Nanobody mutants against a four-helix bundle protein from Anaerolineae

Target sequence: MAKGDELEDRLIDFAVAVLDLCDKLPPTAAGRHVEDQLLRSGTAPAPHYSEARSAESKRDFVHKLRLALKEMNESKVWLKIVVRRNMAPVDEASALLTESQELARILYASIQTTQGRRPNSSDH

Starting nanobody (numbered sequentially along the chain, as is the target): EVQLVESGGGLVQTGGSLRLSCTASGSISILYMMGWYRQVPGTQYELVAGIIYYRYTIYEDSVKGRFTISRDNAKNTLYLQMNSLKPEDTGMYYCAGLSLEDGSRSWGQGTQVTVSS

Predicted complex (target, then binder):
């Protein structure tokens, strides 16, 4: 069996977890608003990254990664709102927030690496 | 904490070939993205060729068709085959990788490539 793209798999798993979390948001105007925003932002990074894998230039690759990063950063904000308002089970929402932060870091680092931005040697 | 060490640089005439190697201290399978970068003194780094995990590759326009990036996970080694070299390819070449596990980036110390007329 051919091994898949592990970042793509993590982004898909994130999207699935966002769908699952959104099913647990309150059936209120606030909950529906958060649901609408988080469903869109949390499910968009995976297809943007998938499209980046089809890029034939460095510039297009970076562009697609920036789109994924933008959506992941938005998801982080909505997940912070979910946690602070106690709109969903805290363990589940907090775990997803943590994953969003890790995925955003990876997407950002991917952009920097593609653009040749060398990490600081004292970056430990 | 993967450490990367480049080798294979040197002096070569225009039209010649070199093969750069980048060997990792740990398994390169944890590096989702790897690439070769070059720096002409006084300039910023430029991605020459990149490879994401399996077989997806990206090349700078000026090297397309002449350079080939590949990775051999069994040997923990990333390669850059450089054919039809030009004086403009002269520079310090660096291997870099990005870990999926923690988002950390590894960057080698470089190997010099000099292409004479």
């Amino acid at each position: 069996m051919a091994k898949g793209d592990e970042l793509e798999d993590r982004l898909i798993d994130f999207a699935v977890a966002v769908l699952d979390l959104c099913d647990k948001l309150p059936p209120t105007a606030a909950g529906r608003h958060v649901e609408d925003q988080l469903l869109r932002s949390g499910t968009a990074p995976a297809p943007h990254y998938s499209e980046a894998r089809s890029a034939e230039s460095k510039r297009d690759f970076v562009h697609k990664l920036r789109l994924a990063l933008k959506e992941m950063n938005e998801s982080k904000v909505w997940l912070k709102i979910v946690v602070r308002r106690n709109m969903a089970p805290v363990d589940e929402a907090s775990a997803l927030l943590t994953e969003s932060q890790e995925l955003a870091r990876i997407l950002y680092a991917s952009i920097q690496t593609t653009q040749g931005r060398r990490p600081n040697s004292s970056d430990h | 904490e993967v450490q990367l060490v480049e080798s294979g640089g040197g002096l070569v005439q225009t039209g010649g070939s070199l093969r750069l190697s980048c060997t990792a201290s740990g398994s390169i399978s944890i590096l989702y993205m790897m690439g070769w970068y070059r720096q002409v003194p006084g300039t910023q780094y430029e991605l020459v060729a990149g490879i994401i995990y399996y077989r997806y590759t990206i090349y700078e326009d000026s090297v397309k068709g002449r350079f080939t990036i590949s990775r051999d996970n069994a040997k923990n080694t990333l390669y850059l085959q450089m054919n039809s070299l030009k004086p403009e390819d002269t520079g310090m070449y660096y291997c870099a990788g990005l870990s999926l596990e923690d988002g950390s980036r590894s960057w080698g110390q470089g190997t010099q490539v000099t292409v004479s007329s």

All structures and binding effects described here were computed, and none was measured experimentally.

1. Leu100Val left predicted binding about the same. In the nanobody's CDR3, Leu100 had packed against target Glu6, Leu7 and Ile106, with a backbone hydrogen bond to target Arg10. The shorter valine no longer reached Ile106 but kept the rest, which may explain why it was tolerated. A few contacts elsewhere also disappeared without evident cost. The starting design remained the reference.

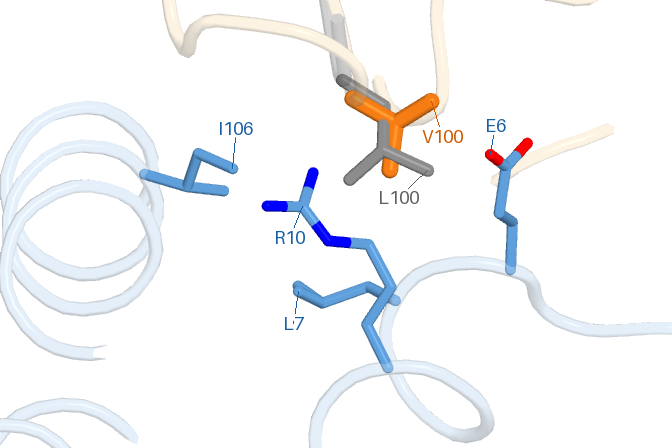
Leu100Val with target Glu6, Leu7, Arg10 and Ile106; in the close-ups, old side chains are gray, new ones orange and target residues blue. Here and below, any dashes link polar atoms that lie close in one sampled model; only those that persist from model to model count as bonds in the text.

2. Met33Ile/Tyr53Phe gave a poorer predicted binder and was not kept. Met33 in CDR1 had lain against target Phe61, Ser110 and Thr113, and Tyr53 in CDR2 against target Glu6. The mutant could not be placed reliably on the target, so its contacts were unknown. Branched isoleucine may have fitted less well than flexible methionine, but the two changes could not be separated.

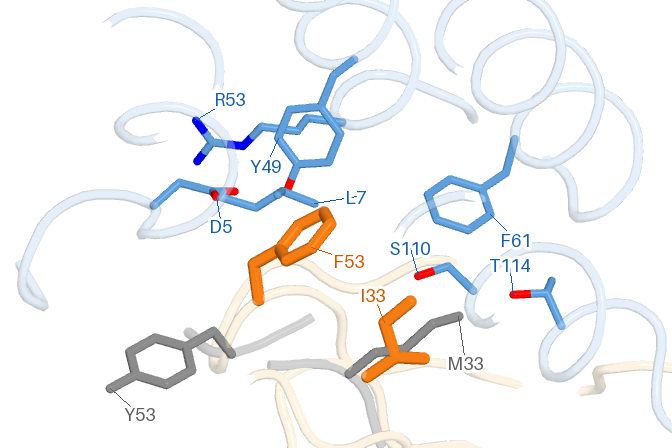
Met33Ile/Tyr53Phe with target residues including Tyr49, Phe61 and Ser110.

3. Ile52Thr/Tyr54His, both in CDR2, was computed to be unfavorable and was discarded. Ile52 had packed against target Phe61, while Tyr54 had hydrogen-bonded to the backbone of target Lys3. No dependable model of the complex emerged. Threonine offers an aromatic ring less nonpolar surface, and histidine has a shorter reach than tyrosine, so either could have contributed.

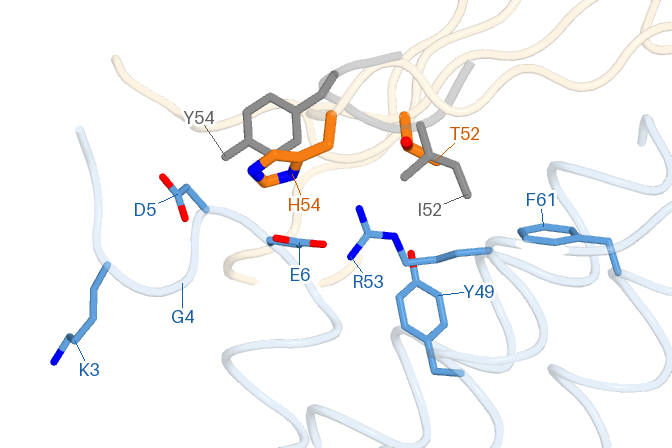
Ile52Thr/Tyr54His with target residues including Lys3 and Phe61.

4. Tyr53Ser/Arg105Leu was a better predicted binder and became the reference. Whereas Tyr53 had rested on target Glu6, the small serine packed against target Asp5 and hydrogen-bonded to it, a pairing well suited to a hydroxyl and a carboxylate. In CDR3, Arg105 had contacted target Ala109, Pro119 and the backbone of Arg117; leucine kept only Pro119. Nanobody Tyr56 and Gly108 each lost a hydrogen bond. The new bond to Asp5, or removal of a positive charge near the target's arginine-containing tail, may have outweighed these losses.

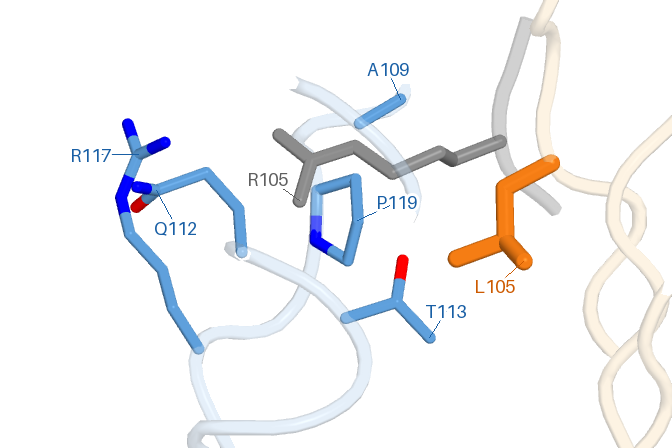
Arg105Leu with target Ala109, Gln112, Thr113, Arg117 and Pro119.

5. Tyr56Phe/Ile58Pro was computed to be unfavorable, leaving mutant 4 as the reference. In CDR2, Tyr56 had packed against target Arg53, whereas phenylalanine lay against target Ser57, Lys58 and Phe61. Ile58 had contacted both Lys58 and Phe61 of the target, but proline only grazed Lys58. Nanobody Lys64 also lost its hydrogen bond to the backbone of target Glu56. The relocated ring apparently did not compensate, and proline may also have strained the strand.

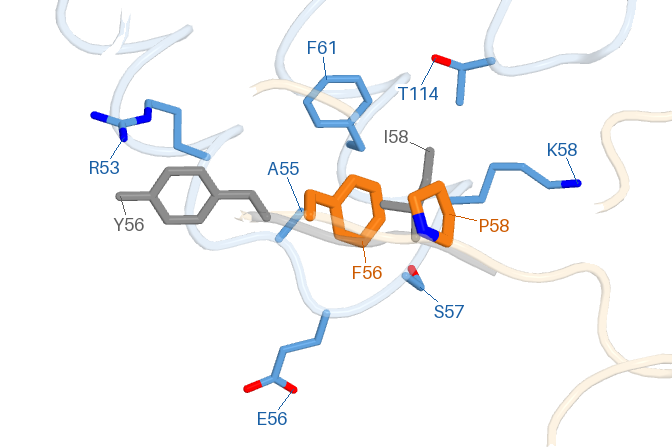
Tyr56Phe/Ile58Pro with target residues including Arg53, Ser57, Lys58 and Phe61.

6. Tyr32Phe/Leu98Phe produced a much poorer predicted binder, which was dropped. Tyr32 in CDR1 had packed against target Leu7 and Tyr49 and hydrogen-bonded to target Ser110. Leu98 in CDR3 had covered target Ala109 and Ser110. The mutant's binding mode was uncertain. Removing the hydroxyl at 32 and adding bulk at 98 could each have disturbed the fit around Ser110.

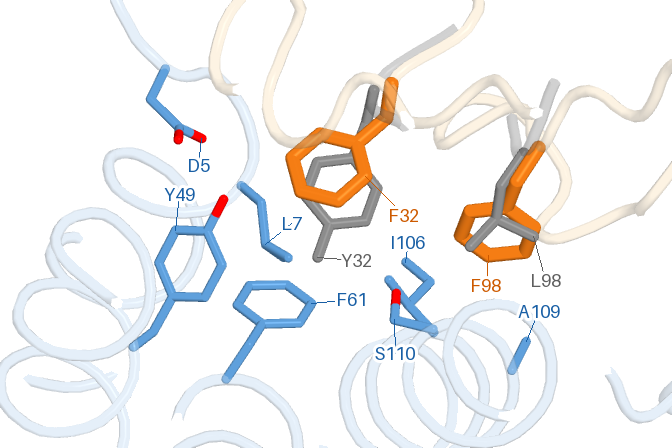
Tyr32Phe/Leu98Phe with target residues including Leu7, Tyr49, Ala109 and Ser110.

7. Leu105Thr was computed to be strongly favorable and was carried forward in the new reference. Threonine packed against target Pro119 just as leucine had, so the local contacts did not explain the gain. Elsewhere, nanobody Ser53 gained a hydrogen bond to target Tyr49 and framework Tyr45 gained contact with target Gly116, while Met33 lost contact with target Thr113. A smaller, more polar residue at this edge may have let the whole nanobody settle more favorably.

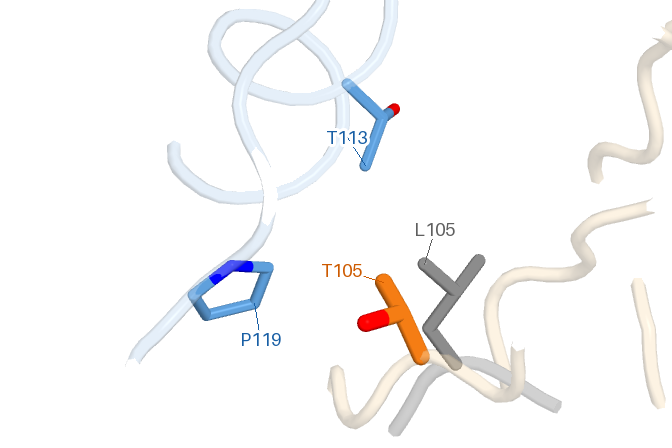
Leu105Thr with target Thr113 and Pro119.

8. Tyr32Ile/Tyr56Gln was a far poorer predicted binder than mutant 7, which remained the reference. Tyr32 had spanned target Leu7, Tyr49 and Ile106 while hydrogen-bonding to target Ser110; isoleucine reached only Leu7. Gln56 preserved the packing against target Arg53 and added a hydrogen bond to its backbone. Nanobody Ser53 lost its bond to target Tyr49, and Met33 its contact with target Thr114. The losses pointed toward position 32, although this pair alone could not establish that.

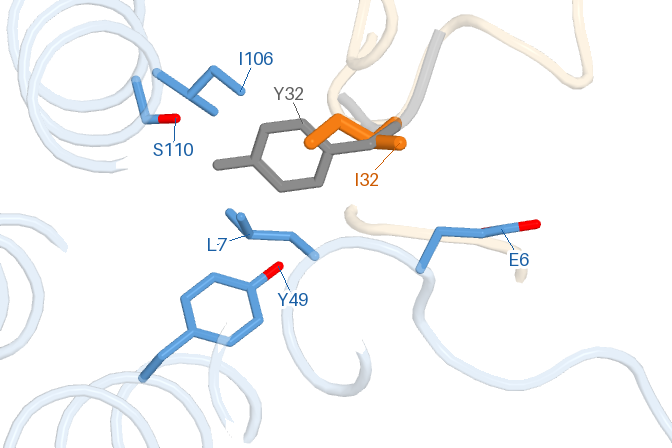
Tyr32Ile with target Glu6, Leu7, Tyr49, Ile106 and Ser110.

9. Ile58Gln was computed to be highly unfavorable and was not retained. Ile58 had packed against target Phe61, and with glutamine in its place no trustworthy complex was obtained. As this was the only change, it suggested that a flexible, polar amide was a poor substitute for a compact hydrophobic group beside the aromatic ring.

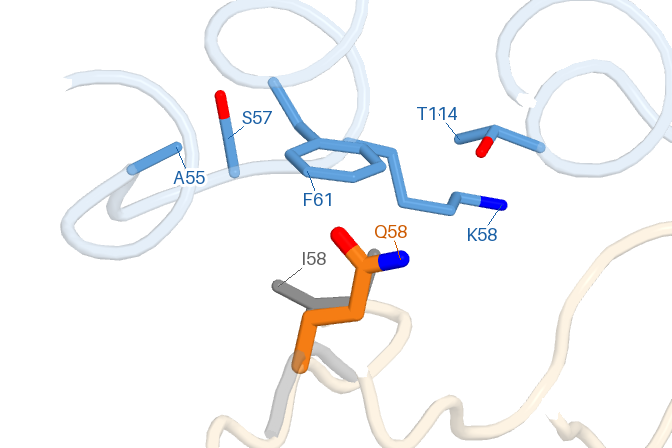
Ile58Gln, laid onto the earlier design's pose, with target residues including Lys58 and Phe61.

10. With Ile52Val/Gly103Val, the nanobody was a poorer predicted binder, and the reference was unchanged. Val52 still packed against target Phe61. In CDR3, Gly103 had only brushed target Ile106 and Ala109, whereas valine packed against target Arg105 and Ile106. However, nanobody Tyr32 lost contact with Ile106 and switched its hydrogen bond from target Ser110 to target Tyr49, to which Ser53 no longer bonded. This rearrangement may have cost more than the added packing returned, though it could not be assigned to either change.

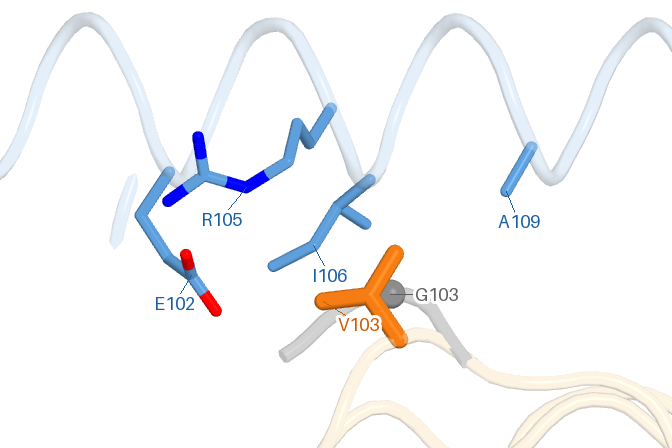
Gly103Val with target Glu102, Arg105, Ile106 and Ala109.

11. Tyr32Leu gave a much poorer predicted binder and was set aside. Like isoleucine in mutant 8, leucine kept only target Leu7, giving up target Tyr49, Ile106 and the hydrogen bond to Ser110. Nanobody Ser53 again lost its bond to target Tyr49. This single change indicated that hydrophobicity was not enough at position 32, probably because bridging the target's helices required the long ring and terminal hydroxyl of tyrosine.

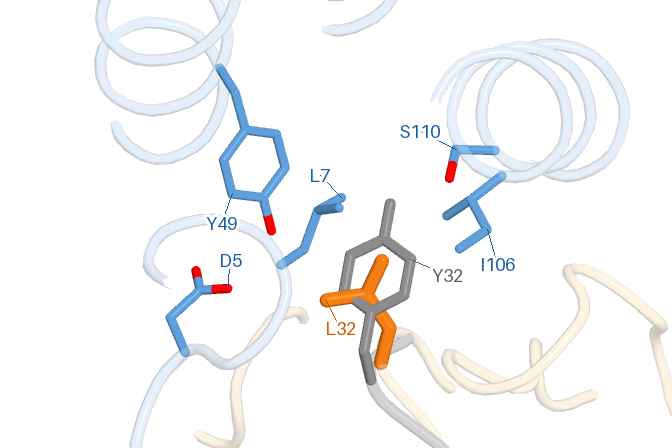
Tyr32Leu with target Asp5, Leu7, Tyr49, Ile106 and Ser110.

12. Met33His/Gly103Phe was computed to be very unfavorable and was not adopted. Met33 had packed against target Phe61, Ser110 and Thr114, while Gly103 had made only marginal contact with target Ile106 and Ala109. The mutant's position on the target was unresolved. Both changes introduced rigid rings, one of them polar, where there may have been too little room.

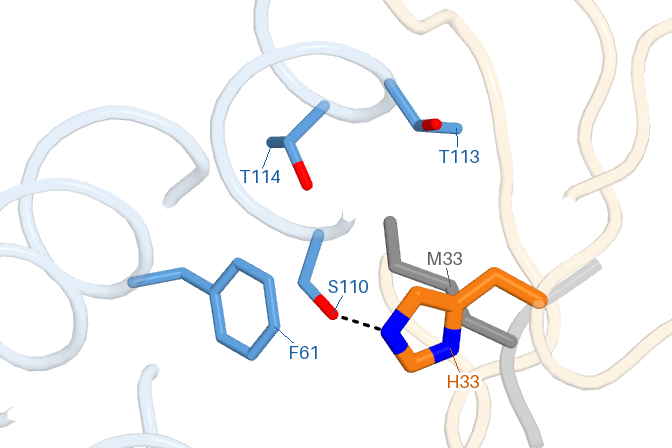
Met33His with target Phe61, Ser110, Thr113 and Thr114.

13. Tyr32Lys/Ser53Gly also yielded a far poorer predicted binder, so mutant 7 stayed the reference. No convincing bound arrangement was found. Lysine put a charge where the Tyr32 ring had met target Leu7, Tyr49 and Ile106, and glycine removed the hydroxyl through which Ser53 had bonded to target Asp5 and Tyr49. Two neighboring attachment points were thus probably weakened together.

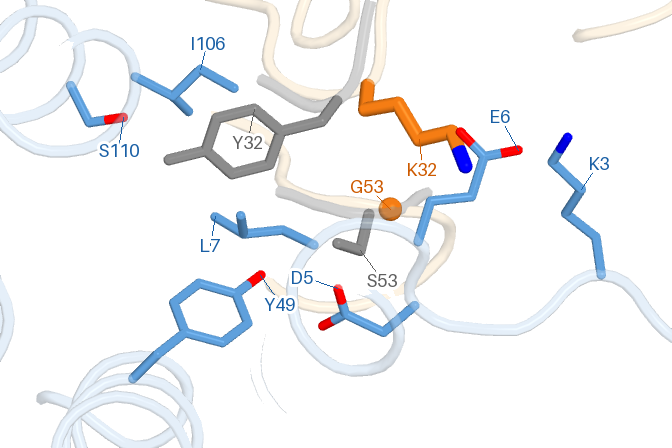
Tyr32Lys/Ser53Gly, laid onto the earlier design's pose, with target residues including Asp5, Leu7, Tyr49 and Ser110.

14. Ser53Leu/Ser99Val was computed to be markedly unfavorable and was discarded. Ser53 had hydrogen-bonded to target Asp5 and Tyr49, whereas Ser99 in CDR3 had scarcely reached target Ile106. The complex could not be modelled with confidence. A leucine side chain cannot form those hydrogen bonds, which offered one explanation, but valine might equally have altered the shape of CDR3.

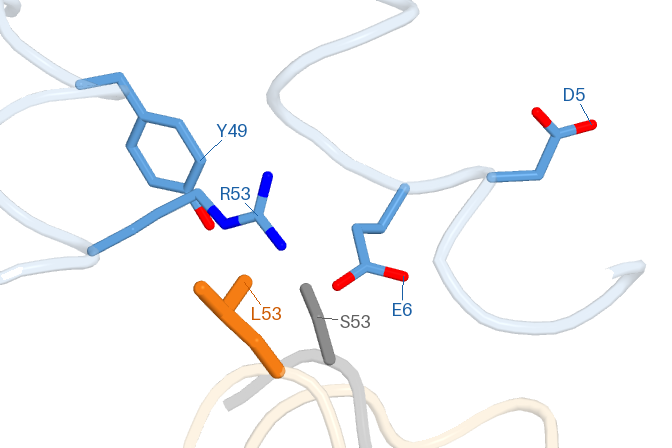
Ser53Leu with target Asp5, Glu6, Tyr49 and Arg53.

15. Leu98Met/Thr105Ser, both in CDR3, resulted in a poorer predicted binder and was not kept. Methionine covered target Ala109 and Ser110 as leucine had. Thr105 had packed against target Pro119, but serine, lacking the methyl group, made only glancing contact with it and with target Thr113. Nanobody Tyr32 lost target Ile106 and its bond to Ser110, and Ser53 lost its bond to target Tyr49. These conservative changes therefore seemed to have loosened the interface beyond their own positions.

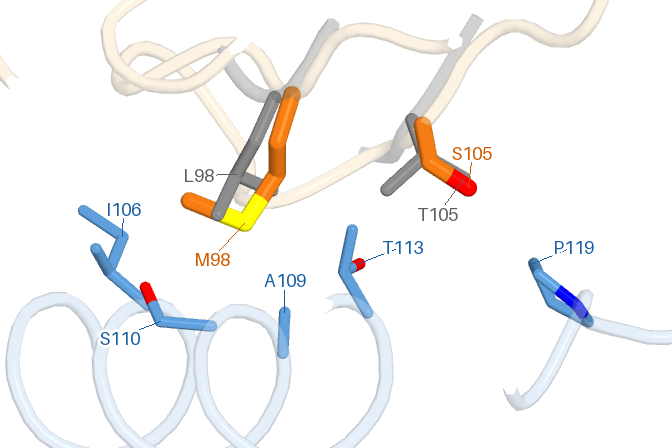
Leu98Met/Thr105Ser with target Ile106, Ala109, Ser110, Thr113 and Pro119.

16. Tyr54Glu was computed to be unfavorable, and the reference again stood. Tyr54 had packed against target Lys3, but glutamate hardly met that residue and formed no salt bridge despite its opposite charge. Nanobody Tyr32, Met33 and Ser53 also lost packing against target Ile106, Phe61 and Asp5, respectively. The broad ring was apparently more useful than a negative charge, which the nearby target Asp5 and Glu6 may have repelled.

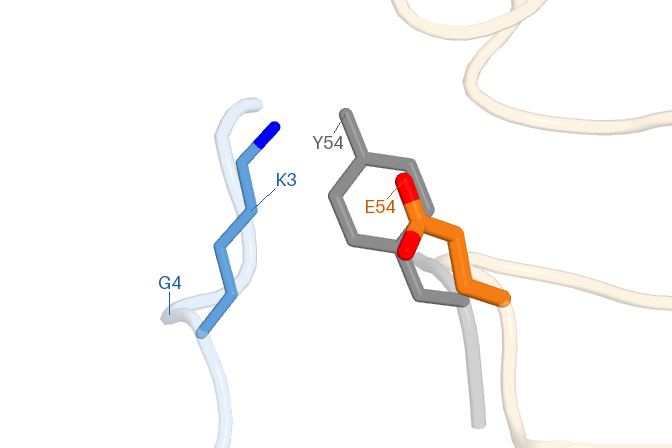
Tyr54Glu with target Lys3 and Gly4.

17. Met33Leu/Gly103Val was a better predicted binder and replaced mutant 7 as the reference. Leu33 kept target Ser110 and exchanged target Phe61 and Thr114 for Thr113. Val103 packed against target Arg105 and Ile106, adding nonpolar surface where glycine had offered almost none. Nanobody Thr105 gained packing and a hydrogen bond with target Thr113, while Tyr32 lost target Ile106 and framework Leu47 lost target Thr114 and a backbone bond to target Lys58. Unlike in mutant 10, which also carried Val103, the hydrogen bonds of Tyr32 and Ser53 survived. The benefit of valine may therefore have depended on its partner change, or Leu33 may have supplied the gain.

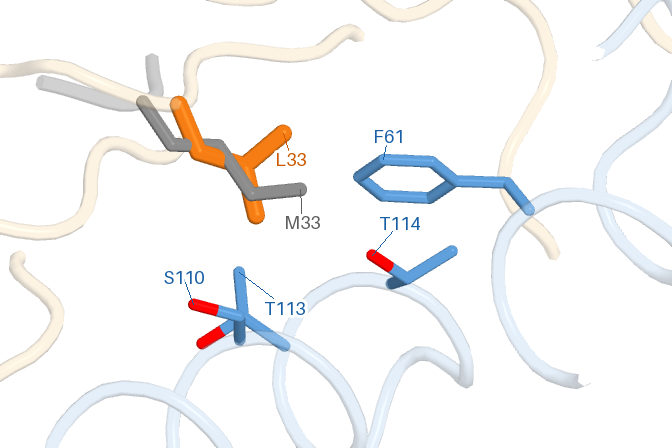
Met33Leu with target Phe61, Ser110, Thr113 and Thr114.

Mutant 17 was the best design overall. It differed from the start by Met33Leu/Tyr53Ser/Gly103Val/Arg105Thr and was a far better predicted binder, with a confidently modelled interface.

Final sequence: EVQLVESGGGLVQTGGSLRLSCTASGSISILYLMGWYRQVPGTQYELVAGIISYRYTIYEDSVKGRFTISRDNAKNTLYLQMNSLKPEDTGMYYCAGLSLEDVSTSWGQGTQVTVSS

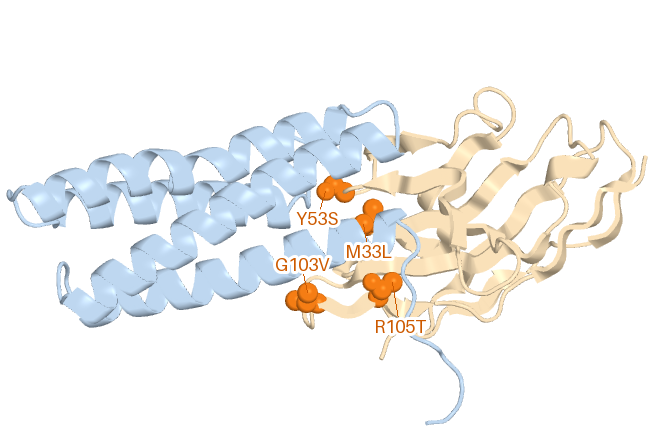
The final complex, with the target pale blue, the nanobody pale orange and side chains that differ from the start as orange spheres.

For this target, the predictions favored tyrosine at nanobody position 32, spanning target Leu7, Tyr49 and Ser110, and a small hydroxyl residue at 53, bonding to target Asp5 and Tyr49. They favored isoleucines at 52 and 58 against target Phe61, and tyrosines at 54 and 56 against target Lys3 and Arg53. Along the target helix from Arg105 to Thr113, the best design used aliphatic residues at 33, 98, 100 and 103, with valine tolerated at 100 in the starting design, and threonine was strongly preferred to leucine at 105. Framework Tyr37, Tyr45 and Trp107 held the target segment from Thr113 to Arg118 but were never varied.

The clearest changes to avoid, each computed to be unfavorable on its own, were an aliphatic leucine at 32, a polar glutamine at 58 and an acidic glutamate at 54. Rings at 33, 98 or 103, proline at 58, and glycine or leucine at 53 appeared only in unfavorable double mutants, so the predictions argued against them less firmly.